The target is the XisI protein from Runella: MDKLIFYKSVVQNIMNTIVSDFQSATQPFQMQMIKDDSHGQYLLFQNDWHNERRLYGPILHMEVASSGKVWIHYDGTDLVVVEQLLEAGIPKEDIVLGLRSPVVRTDTGFAVA

The starting design was a 79-residue minibinder: GVDYDAIFEFYREKLMELIKDITDEEEALKVWREIRGQAYTEILDHDADRAQIKKHYRVMYDMKKEVKKKMAERRKARQ

Backbone model:
């Protein structure tokens, strides 16, 4: 399997599982995946109301870059998606913690870019 | 203020009781999804902020792993 195709499938499987796990049984699609497969962009977005409270914004943003790196740009879930990526077979050197500054990334053991 | 940790622990205990005699992983995960939804609704009813909603995701994911581990142990024990 092409590395980029494999990485995109891993990211999508993780995100689809999150959507399935965290959607309401009585109110479908409180969480939506928004994606651009050709550019490797995958975004989970909360778009919901609870009573008069608007629940709207990004939940998780990952990218599979053409360089072969998987970026975590935003993580509002604390679901340890890094561990899930590693368990699925994406090596540490191909994961970029984009939610950290480039300086901080040098000390993480993950890819810098 | 609201003791969100107590809310999460209540739902963890409720989950463990509801799955105590379940051995099928898919059946147990269905119960977990129902409990997760109940916990989410309760913290939102208490005006949980973004940080508590983020913690809800983490807590429920850890519970899911615990459920899967228990089902694997029960399946092994029946062999």
């Amino acid at each position: 399997m092409d590395k980029l195709i494999f990485y995109k499938s891993v990211v999508q499987n993780i995100m689809n599982t999150i959507v399935s796990d965290f959607q309401s049984a009585t109110q479908p699609f409180q969480m939506q995946m928004i994606k651009d497969d050709s550019h490797g962009q995958y975004l989970l977005f909360q778009n919901d109301w609870h009573n008069e409270r608007r629940l709207y914004g990004p939940i998780l943003h990952m990218e599979v870059a053409s360089s072969g790196k998987v970026w975590i740009h935003y993580d509002g879930t604390d679901l340890v998606v890094v561990e899930q990526l590693l368990e699925a077979g994406i090596p540490k050197e191909d994961i970029v913690l984009g939610l950290r500054s480039p300086v901080v990334r040098t000390d993480t053991g993950f890819a810098v870019a | 203020g609201v003791d969100y940790d107590a809310i999460f622990e209540f739902y963890r205990e409720k989950l463990m009781e509801l799955i105590k005699d379940i051995t099928d992983e898919e059946e147990a995960l269905k119960v977990w999804r129902e409990i997760r939804g109940q916990a989410y609704t309760e913290i939102l009813d208490h005006d949980a902020d973004r940080a508590q909603i983020k913690k809800h995701y983490r807590v429920m994911y850890d519970m899911k792993k615990e459920v899967k581990k228990k089902m694997a142990e029960r399946r092994k024990a029946r062999q």

None of these binders was made or tested, so every structure and binding effect here is a prediction.

The first mutant put aspartate in place of Tyr40 and tryptophan in place of Asp45, both on binder helix 2. The old residues hydrogen-bonded to the target's Gln46 and His50, respectively. When introduced into this binder, the swaps severely impaired predicted binding. Asp40 lay against target Phe29, and Trp45 only grazed target His50. Losing the hydrogen bonds probably hurt, though neither swap was isolated. The start remained the working design.

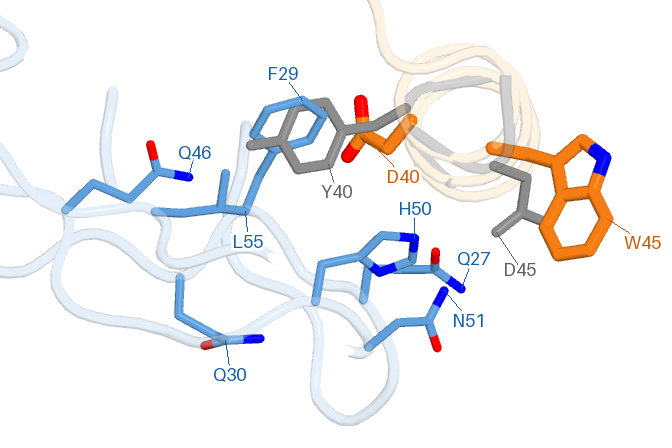
Aspartate in place of Tyr40 and tryptophan in place of Asp45, with old side chains gray, new ones orange, and target residues including Phe29, Gln46 and His50 blue. In every panel, a dashed line is a polar contact in that particular model; the text follows the consensus of the predictions, so the two can differ.

Next came arginine in place of Lys54 and alanine in place of Glu73, on helix 3. Lys54 bonded to the target's Asp75 backbone and lay along its Gly76 to Asp78 loop, while Glu73 had no lasting contact. The pair appeared inconsequential for modelled binding and was dropped. Arg54 kept those contacts and added a salt bridge to target Asp78, perhaps worth little because both charges must shed water to pair.

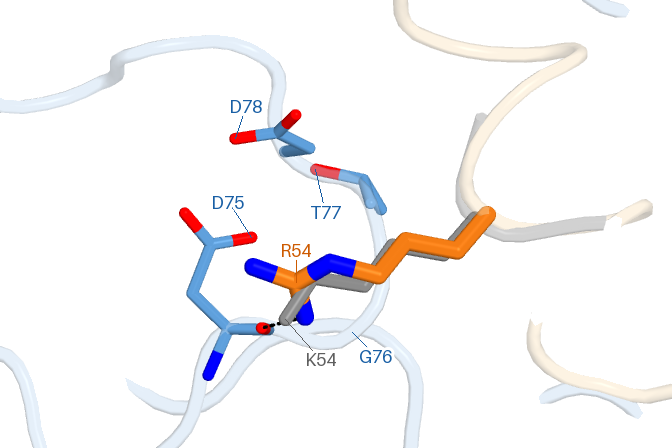
Arginine in place of Lys54, with target Asp75 through Asp78.

Another mutant combined asparagine in place of Tyr40, serine in place of Asp45 and methionine in place of Ile53. This changed the partners of target Gln46 and His50, plus a helix 3 residue that brushed target Arg53 and Leu55. Given these swaps, the model expected greatly diminished binding. It found no reliable placement for the binder, so the contacts offered no explanation, but the repeated loss suggested that position 40, position 45 or both mattered.

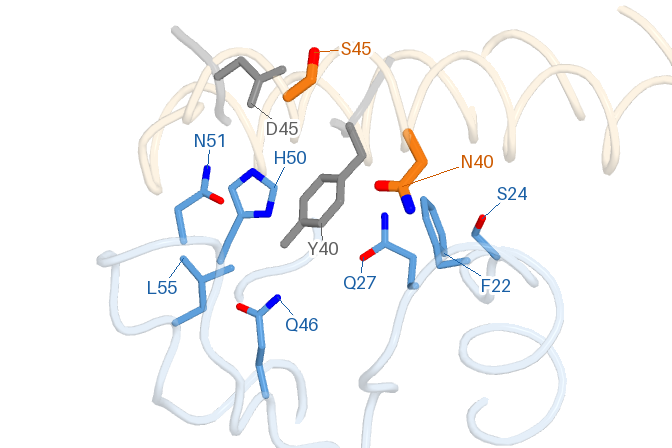
Asparagine in place of Tyr40 and serine in place of Asp45, with target Gln46 and His50.

Arginine in place of Lys54, beside the target's Asp75 loop, was then paired with leucine in place of Arg58, which formed a salt bridge with target Asp78. This mutant was predicted to bind about as the working design did, and was not kept. Leu58 scarcely reached target Asp78, but Arg54 took over the bridge, which may have compensated.

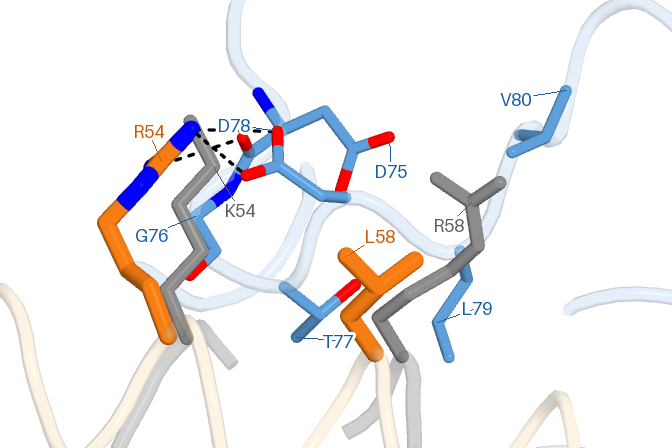
Arginine in place of Lys54 and leucine in place of Arg58, with target Asp75 through Val80.

The next swaps were glutamate in place of Arg36, lysine in place of Asp49 and aspartate in place of Tyr57. Arg36 bonded to the target backbone at Asp21 and Phe22, and loop residue Asp49 skimmed target Arg53. Tyr57 nestled among the target's Phe22, Met31, Thr77 and Leu79. Introduced into the working design, they produced a large loss in computed binding. No dependable pose emerged. Plausibly, the new acids suited neither target Asp21 nor the greasy patch beside it.

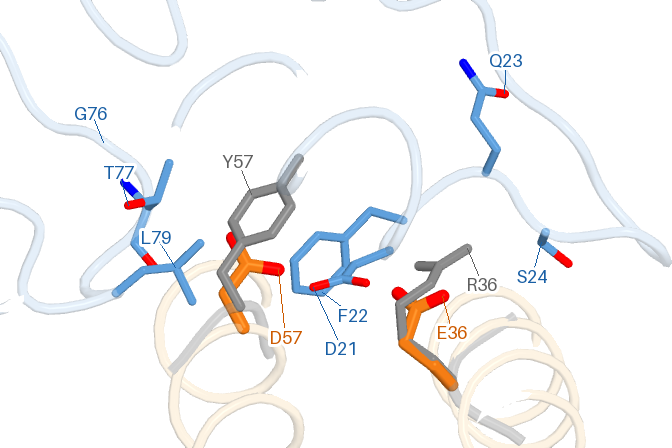
Aspartate in place of Tyr57 and glutamate in place of Arg36, with target Asp21, Phe22 and Leu79.

Glutamate in place of Arg33 came with serine in place of Asp47 and methionine in place of Lys54. The old residues respectively bridged to target Asp21, grazed target Arg53 and bonded to the target's Asp75 backbone. In this binder, the swaps had essentially no effect on predicted binding and were set aside. Glu33 rested on target Ser24, and Met54 on target Ile59, Gly76 and Thr77. Nonpolar packing may have offset the lost polar bonds.

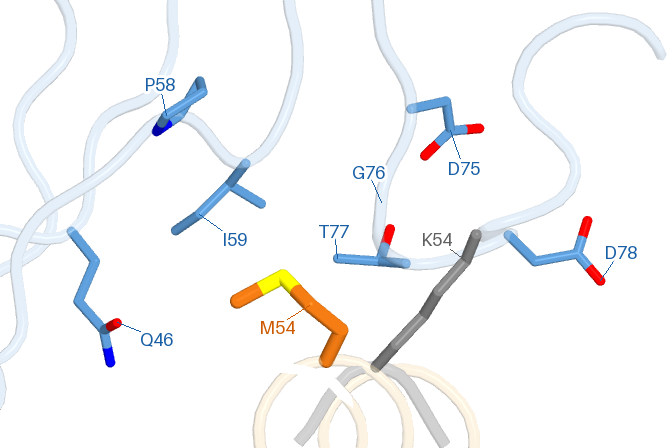
Methionine in place of Lys54, with target Ile59, Gly76 and Thr77.

Then came phenylalanine in place of Leu44, which sat against target His50 and Leu55, and lysine in place of Arg58, the partner of target Asp78. The pair appeared detrimental to modelled binding. Phe44 also reached target Arg53, while Lys58 touched target Asp78 and Val80 without a salt bridge. Leucine had been tolerated at 58, so the ring's bulk was a suspect, although that earlier mutant had a replacement bridge.

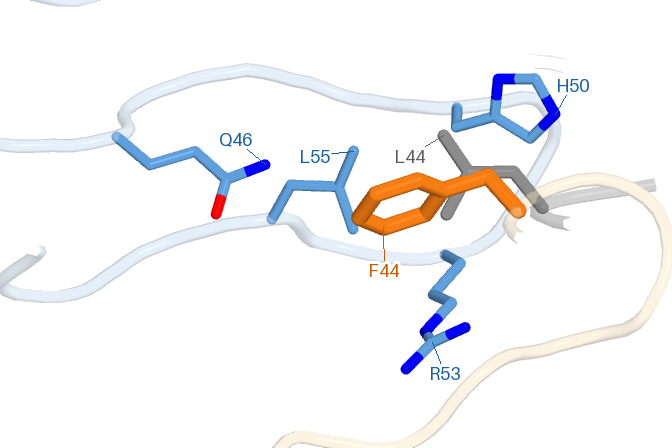
Phenylalanine in place of Leu44, with target His50, Arg53 and Leu55.

On helix 3, glutamine went in place of both Met60 and Tyr61, which leaned on target Phe22 and Leu79, respectively. Given these swaps, the model expected weaker binding. Both glutamines kept the same partners, but polar amides probably covered those hydrophobic side chains less well.

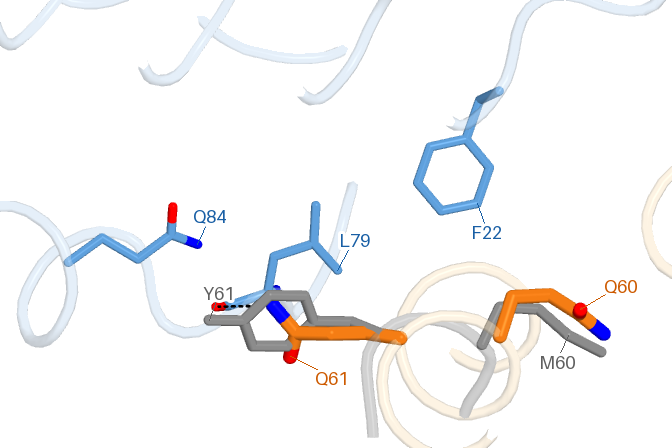
Glutamine in place of Met60 and Tyr61, with target Phe22, Leu79 and Gln84.

Tyrosine in place of Leu44, by target His50 and Leu55, was combined with aspartate in place of Tyr57, in the patch around target Phe22. This mutant was predicted to bind far less avidly than the working design. Tyr44 gained a hydrogen bond to target Gln46, but Asp57 lost target Phe22 and Met31 and sat against target Asp78. Trading an aromatic ring for an acid beside another acid was the likely cost, consistent with the earlier Asp57 mutant.

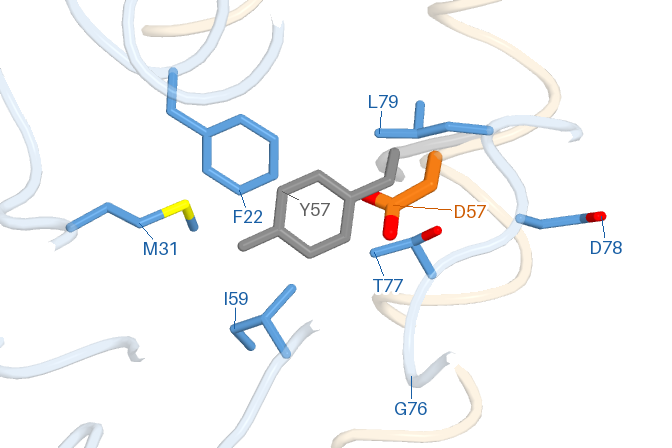
Aspartate in place of Tyr57, with target Phe22, Met31 and Asp78.

Tryptophan in place of Ile53 and leucine in place of His56 followed. Ile53 only brushed target Arg53 and Leu55, as His56 did target Phe22. Introduced into the working design, the swaps produced a loss in computed binding. Neither new side chain held a contact, and binder Ala48 and Tyr57 lost target Arg53 and Met31, respectively, suggesting a disturbed fit nearby.

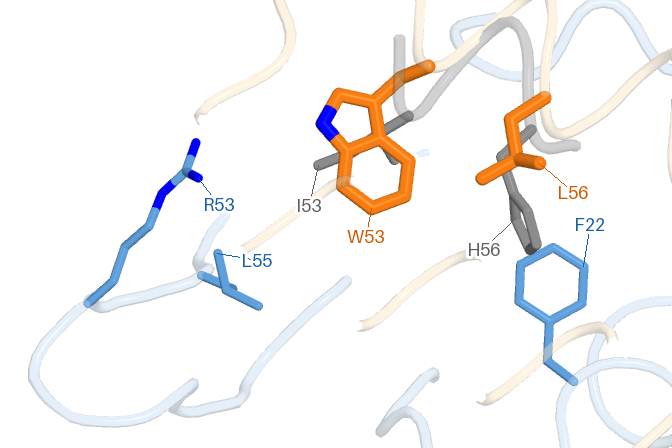
Tryptophan in place of Ile53 and leucine in place of His56, with target Phe22, Arg53 and Leu55.

The next mutant had glutamate in place of Asp45, the partner of target His50, and leucine in place of Ala48, whose loop backbone bonded to target Arg53. When introduced, these left predicted binding about the same and were not kept. Glu45 preserved its hydrogen bond, Leu48 met target Leu55, and binder Leu44 took over the backbone bond, apparently an even trade.

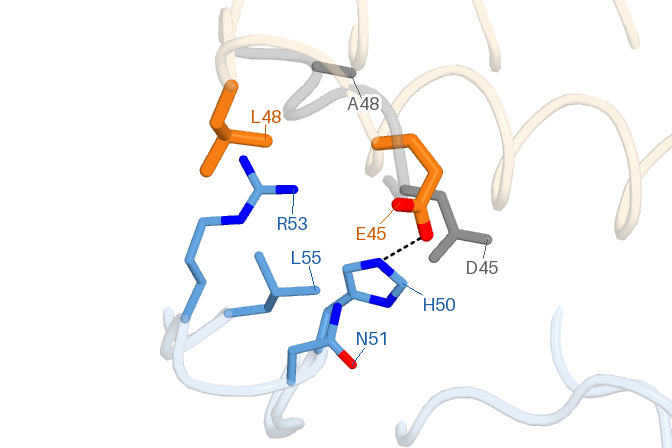
Glutamate in place of Asp45 and leucine in place of Ala48, with target His50, Arg53 and Leu55.

Asparagine in place of Thr41, which lightly touched target His50 from helix 2, came with arginine in place of Lys55, which had no stable partner. The pair appeared beneficial to modelled binding, and this became the working design. Asn41 hydrogen-bonded to target Gln27 and rested on target His50, while Arg55 stayed free. Binder Arg58 and Tyr61 gained target Glu83 and Val80, but they had done so in the previous mutant without benefit, making Asn41 the likelier contributor.

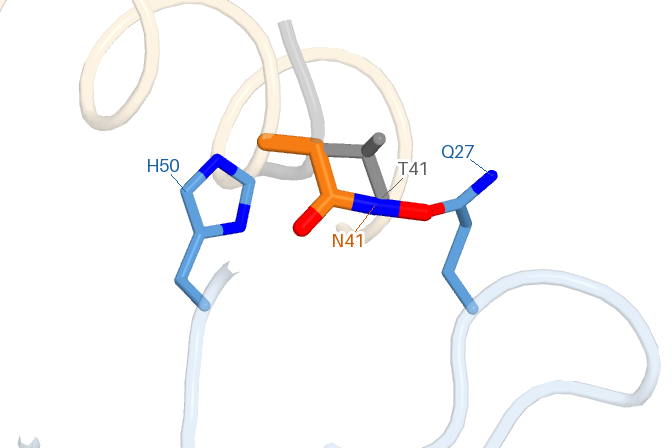
Asparagine in place of Thr41, with target Gln27 and His50.

Onto that design went asparagine in place of Arg33, now resting on target Asp21, and histidine in place of Lys65, which bridged from helix 3 to target Glu87. Given these swaps, the model expected sharply diminished binding. Asn33 bonded to target Ser24, and His65 had no lasting contact. Since glutamate had earlier been tolerated at 33, the lost charge at 65 seemed the more probable cause.

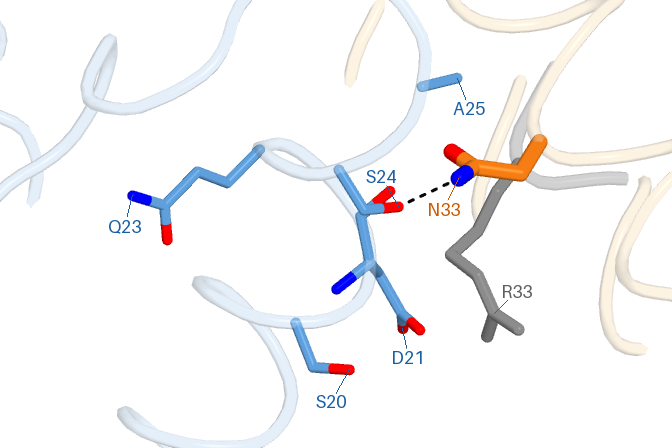
Asparagine in place of Arg33, with target Asp21 and Ser24.

Alanine in place of Arg58, histidine in place of Lys64 and arginine in place of Lys65 changed residues that bridged to target Glu83, Asp21 and Glu87, respectively. Arg58 also held target Asp78 and Val80. The mutant was expected to bind much less avidly than the working design. Ala58 made only a backbone bond to target Thr77, His64 hydrogen-bonded to target Asp21, and Arg65 turned to target Glu83. Less packing and less positive charge against this acidic surface probably both counted.

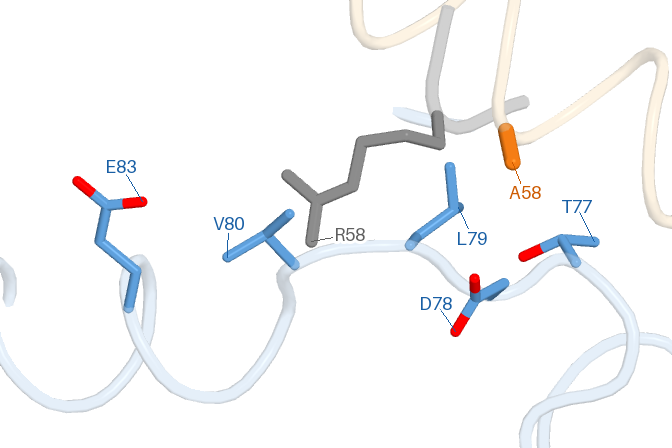
Alanine in place of Arg58, with target Asp78, Val80 and Glu83.

Next were lysine in place of Arg36, leucine in place of Arg50 and tyrosine in place of Lys54. Arg36 engaged target Asp21 and Phe22, Arg50 grazed target Tyr74, and Lys54 lay on target Gly76 and Asp78. In the working design, the swaps produced no net change in computed binding and were dropped. Leu50 and Tyr54 spread over the target around Gln46 and Leu55 to Ile59. However, helix 2 lost contacts with target His50 and Leu55, possibly cancelling the gain.

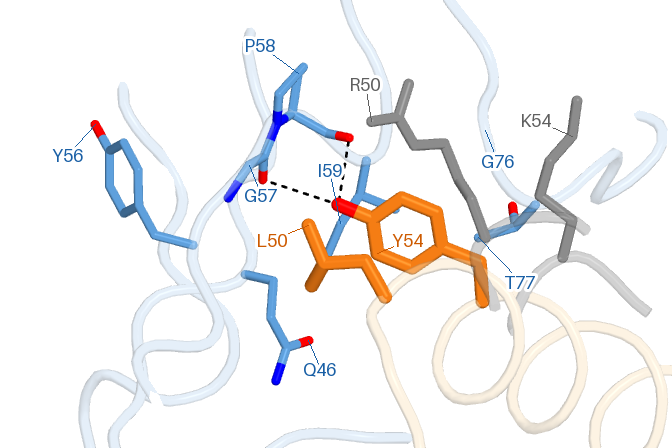
Tyrosine in place of Lys54 and leucine in place of Arg50, with target Gln46 and Tyr56 through Ile59.

Glutamate in place of Gln38, arginine in place of Tyr40 and serine in place of Asp49 followed. Gln38 skimmed target Gln27, Tyr40 now lay on target Phe29, and Asp49 was free. When introduced into this binder, the swaps improved predicted binding, and all were carried forward. Arg40 stayed on target Phe29, the other two had no steady partners, and binder Leu44 gained target Arg53. Arginine can stack on aromatic rings and reaches farther than aspartate or asparagine, but the contacts did not clearly explain the gain.

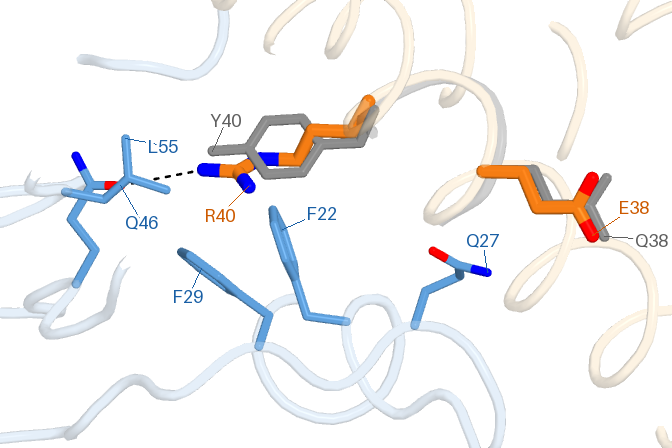
Arginine in place of Tyr40 and glutamate in place of Gln38, with target Phe22, Gln27 and Phe29.

Methionine in place of Arg36, which rested on target Phe22, was paired with arginine in place of Lys54, on target Gly76 and Asp78. The swaps appeared beneficial to modelled binding and joined the working design. Met36 covered target Asp21 and Phe22, while Arg54 touched only target Gly76. Binder Arg40 also reached target Phe22, and Tyr57 bonded to target Asp21. Earlier Arg54 mutants were neutral, so a snugger fit around Met36 was a reasonable, though unisolated, explanation.

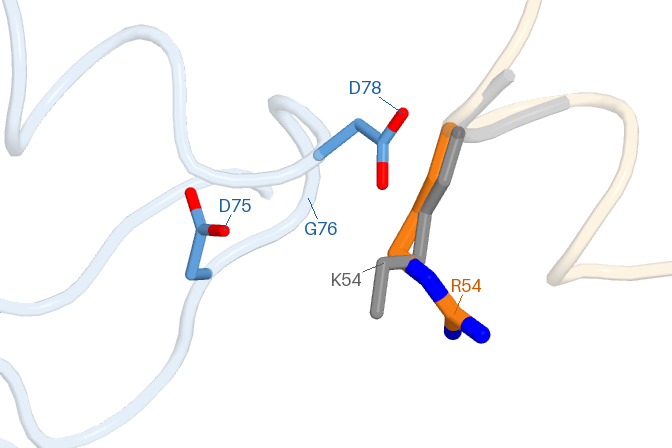
Arginine in place of Lys54, with target Asp75, Gly76 and Asp78.

Then came glycine in place of Asp47, a loop residue grazing target Arg53, and glutamate in place of Arg50, which had no steady partner. Given these, the model expected essentially unaltered binding, and neither was kept. Gly47 and Glu50 only brushed target Arg53 and Tyr74, respectively, and were probably too peripheral to matter.

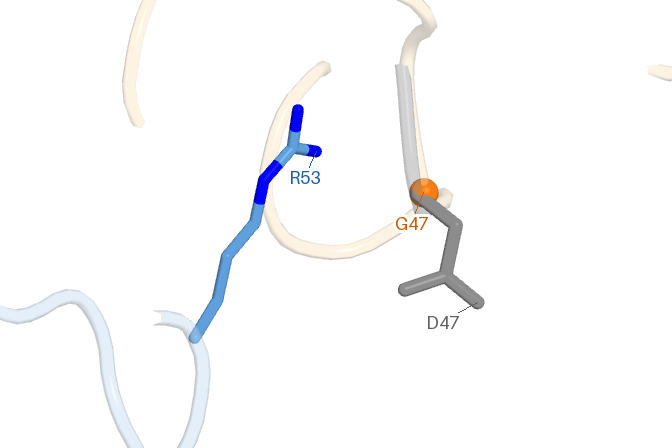
Glycine in place of Asp47, with target Arg53.

Another mutant carried glutamate in place of Lys30, phenylalanine in place of Trp32 and alanine in place of Met60. Of these, only Trp32 now held a contact, with target Asp21. Introduced into the working design, the swaps produced a loss in computed binding. Phe32 kept that contact and Ala60 met target Phe22, but binder Met36 and Arg40 both left that ring. The larger originals may have supported the surrounding packing.

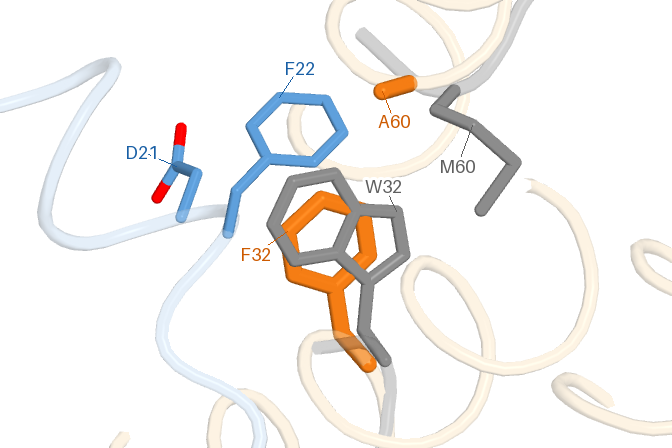
Phenylalanine in place of Trp32 and alanine in place of Met60, with target Asp21 and Phe22.

The best design carried Met36, Glu38, Arg40, Asn41, Ser49, Arg54 and Arg55. It had a confidently modelled interface and was predicted to bind far better than the start: GVDYDAIFEFYREKLMELIKDITDEEEALKVWREIMGEARNEILDHDASRAQIRRHYRVMYDMKKEVKKKMAERRKARQ

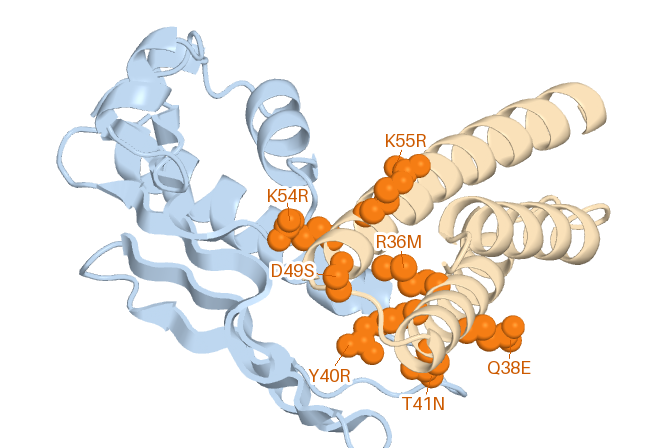
The final complex, with the target pale blue, the binder pale orange and side chains that differ from the start as orange spheres.

Overall, the predictions favored covering the target's Phe22 and Phe29 with long or aromatic side chains: methionine at binder position 36, arginine at 40 and tyrosine at 57, apparently supported by Trp32 and Met60. Around target His50, they favored hydrogen-bonding asparagine at 41, leucine at 44 and an acid at 45. On helix 3, they favored Tyr61 against target Val80, with positive residues at 58, 64 and 65 facing the target's Asp21, Asp78 and Glu83. Binder positions 47, 50 and 54 were forgiving.

Because swaps always came in groups, the cautions are inferences too. The predictions went against an acid at 57, short polar residues at 40, aromatics at 44, glutamines at 60 and 61, and stripping positive charge from 58, 64 and 65.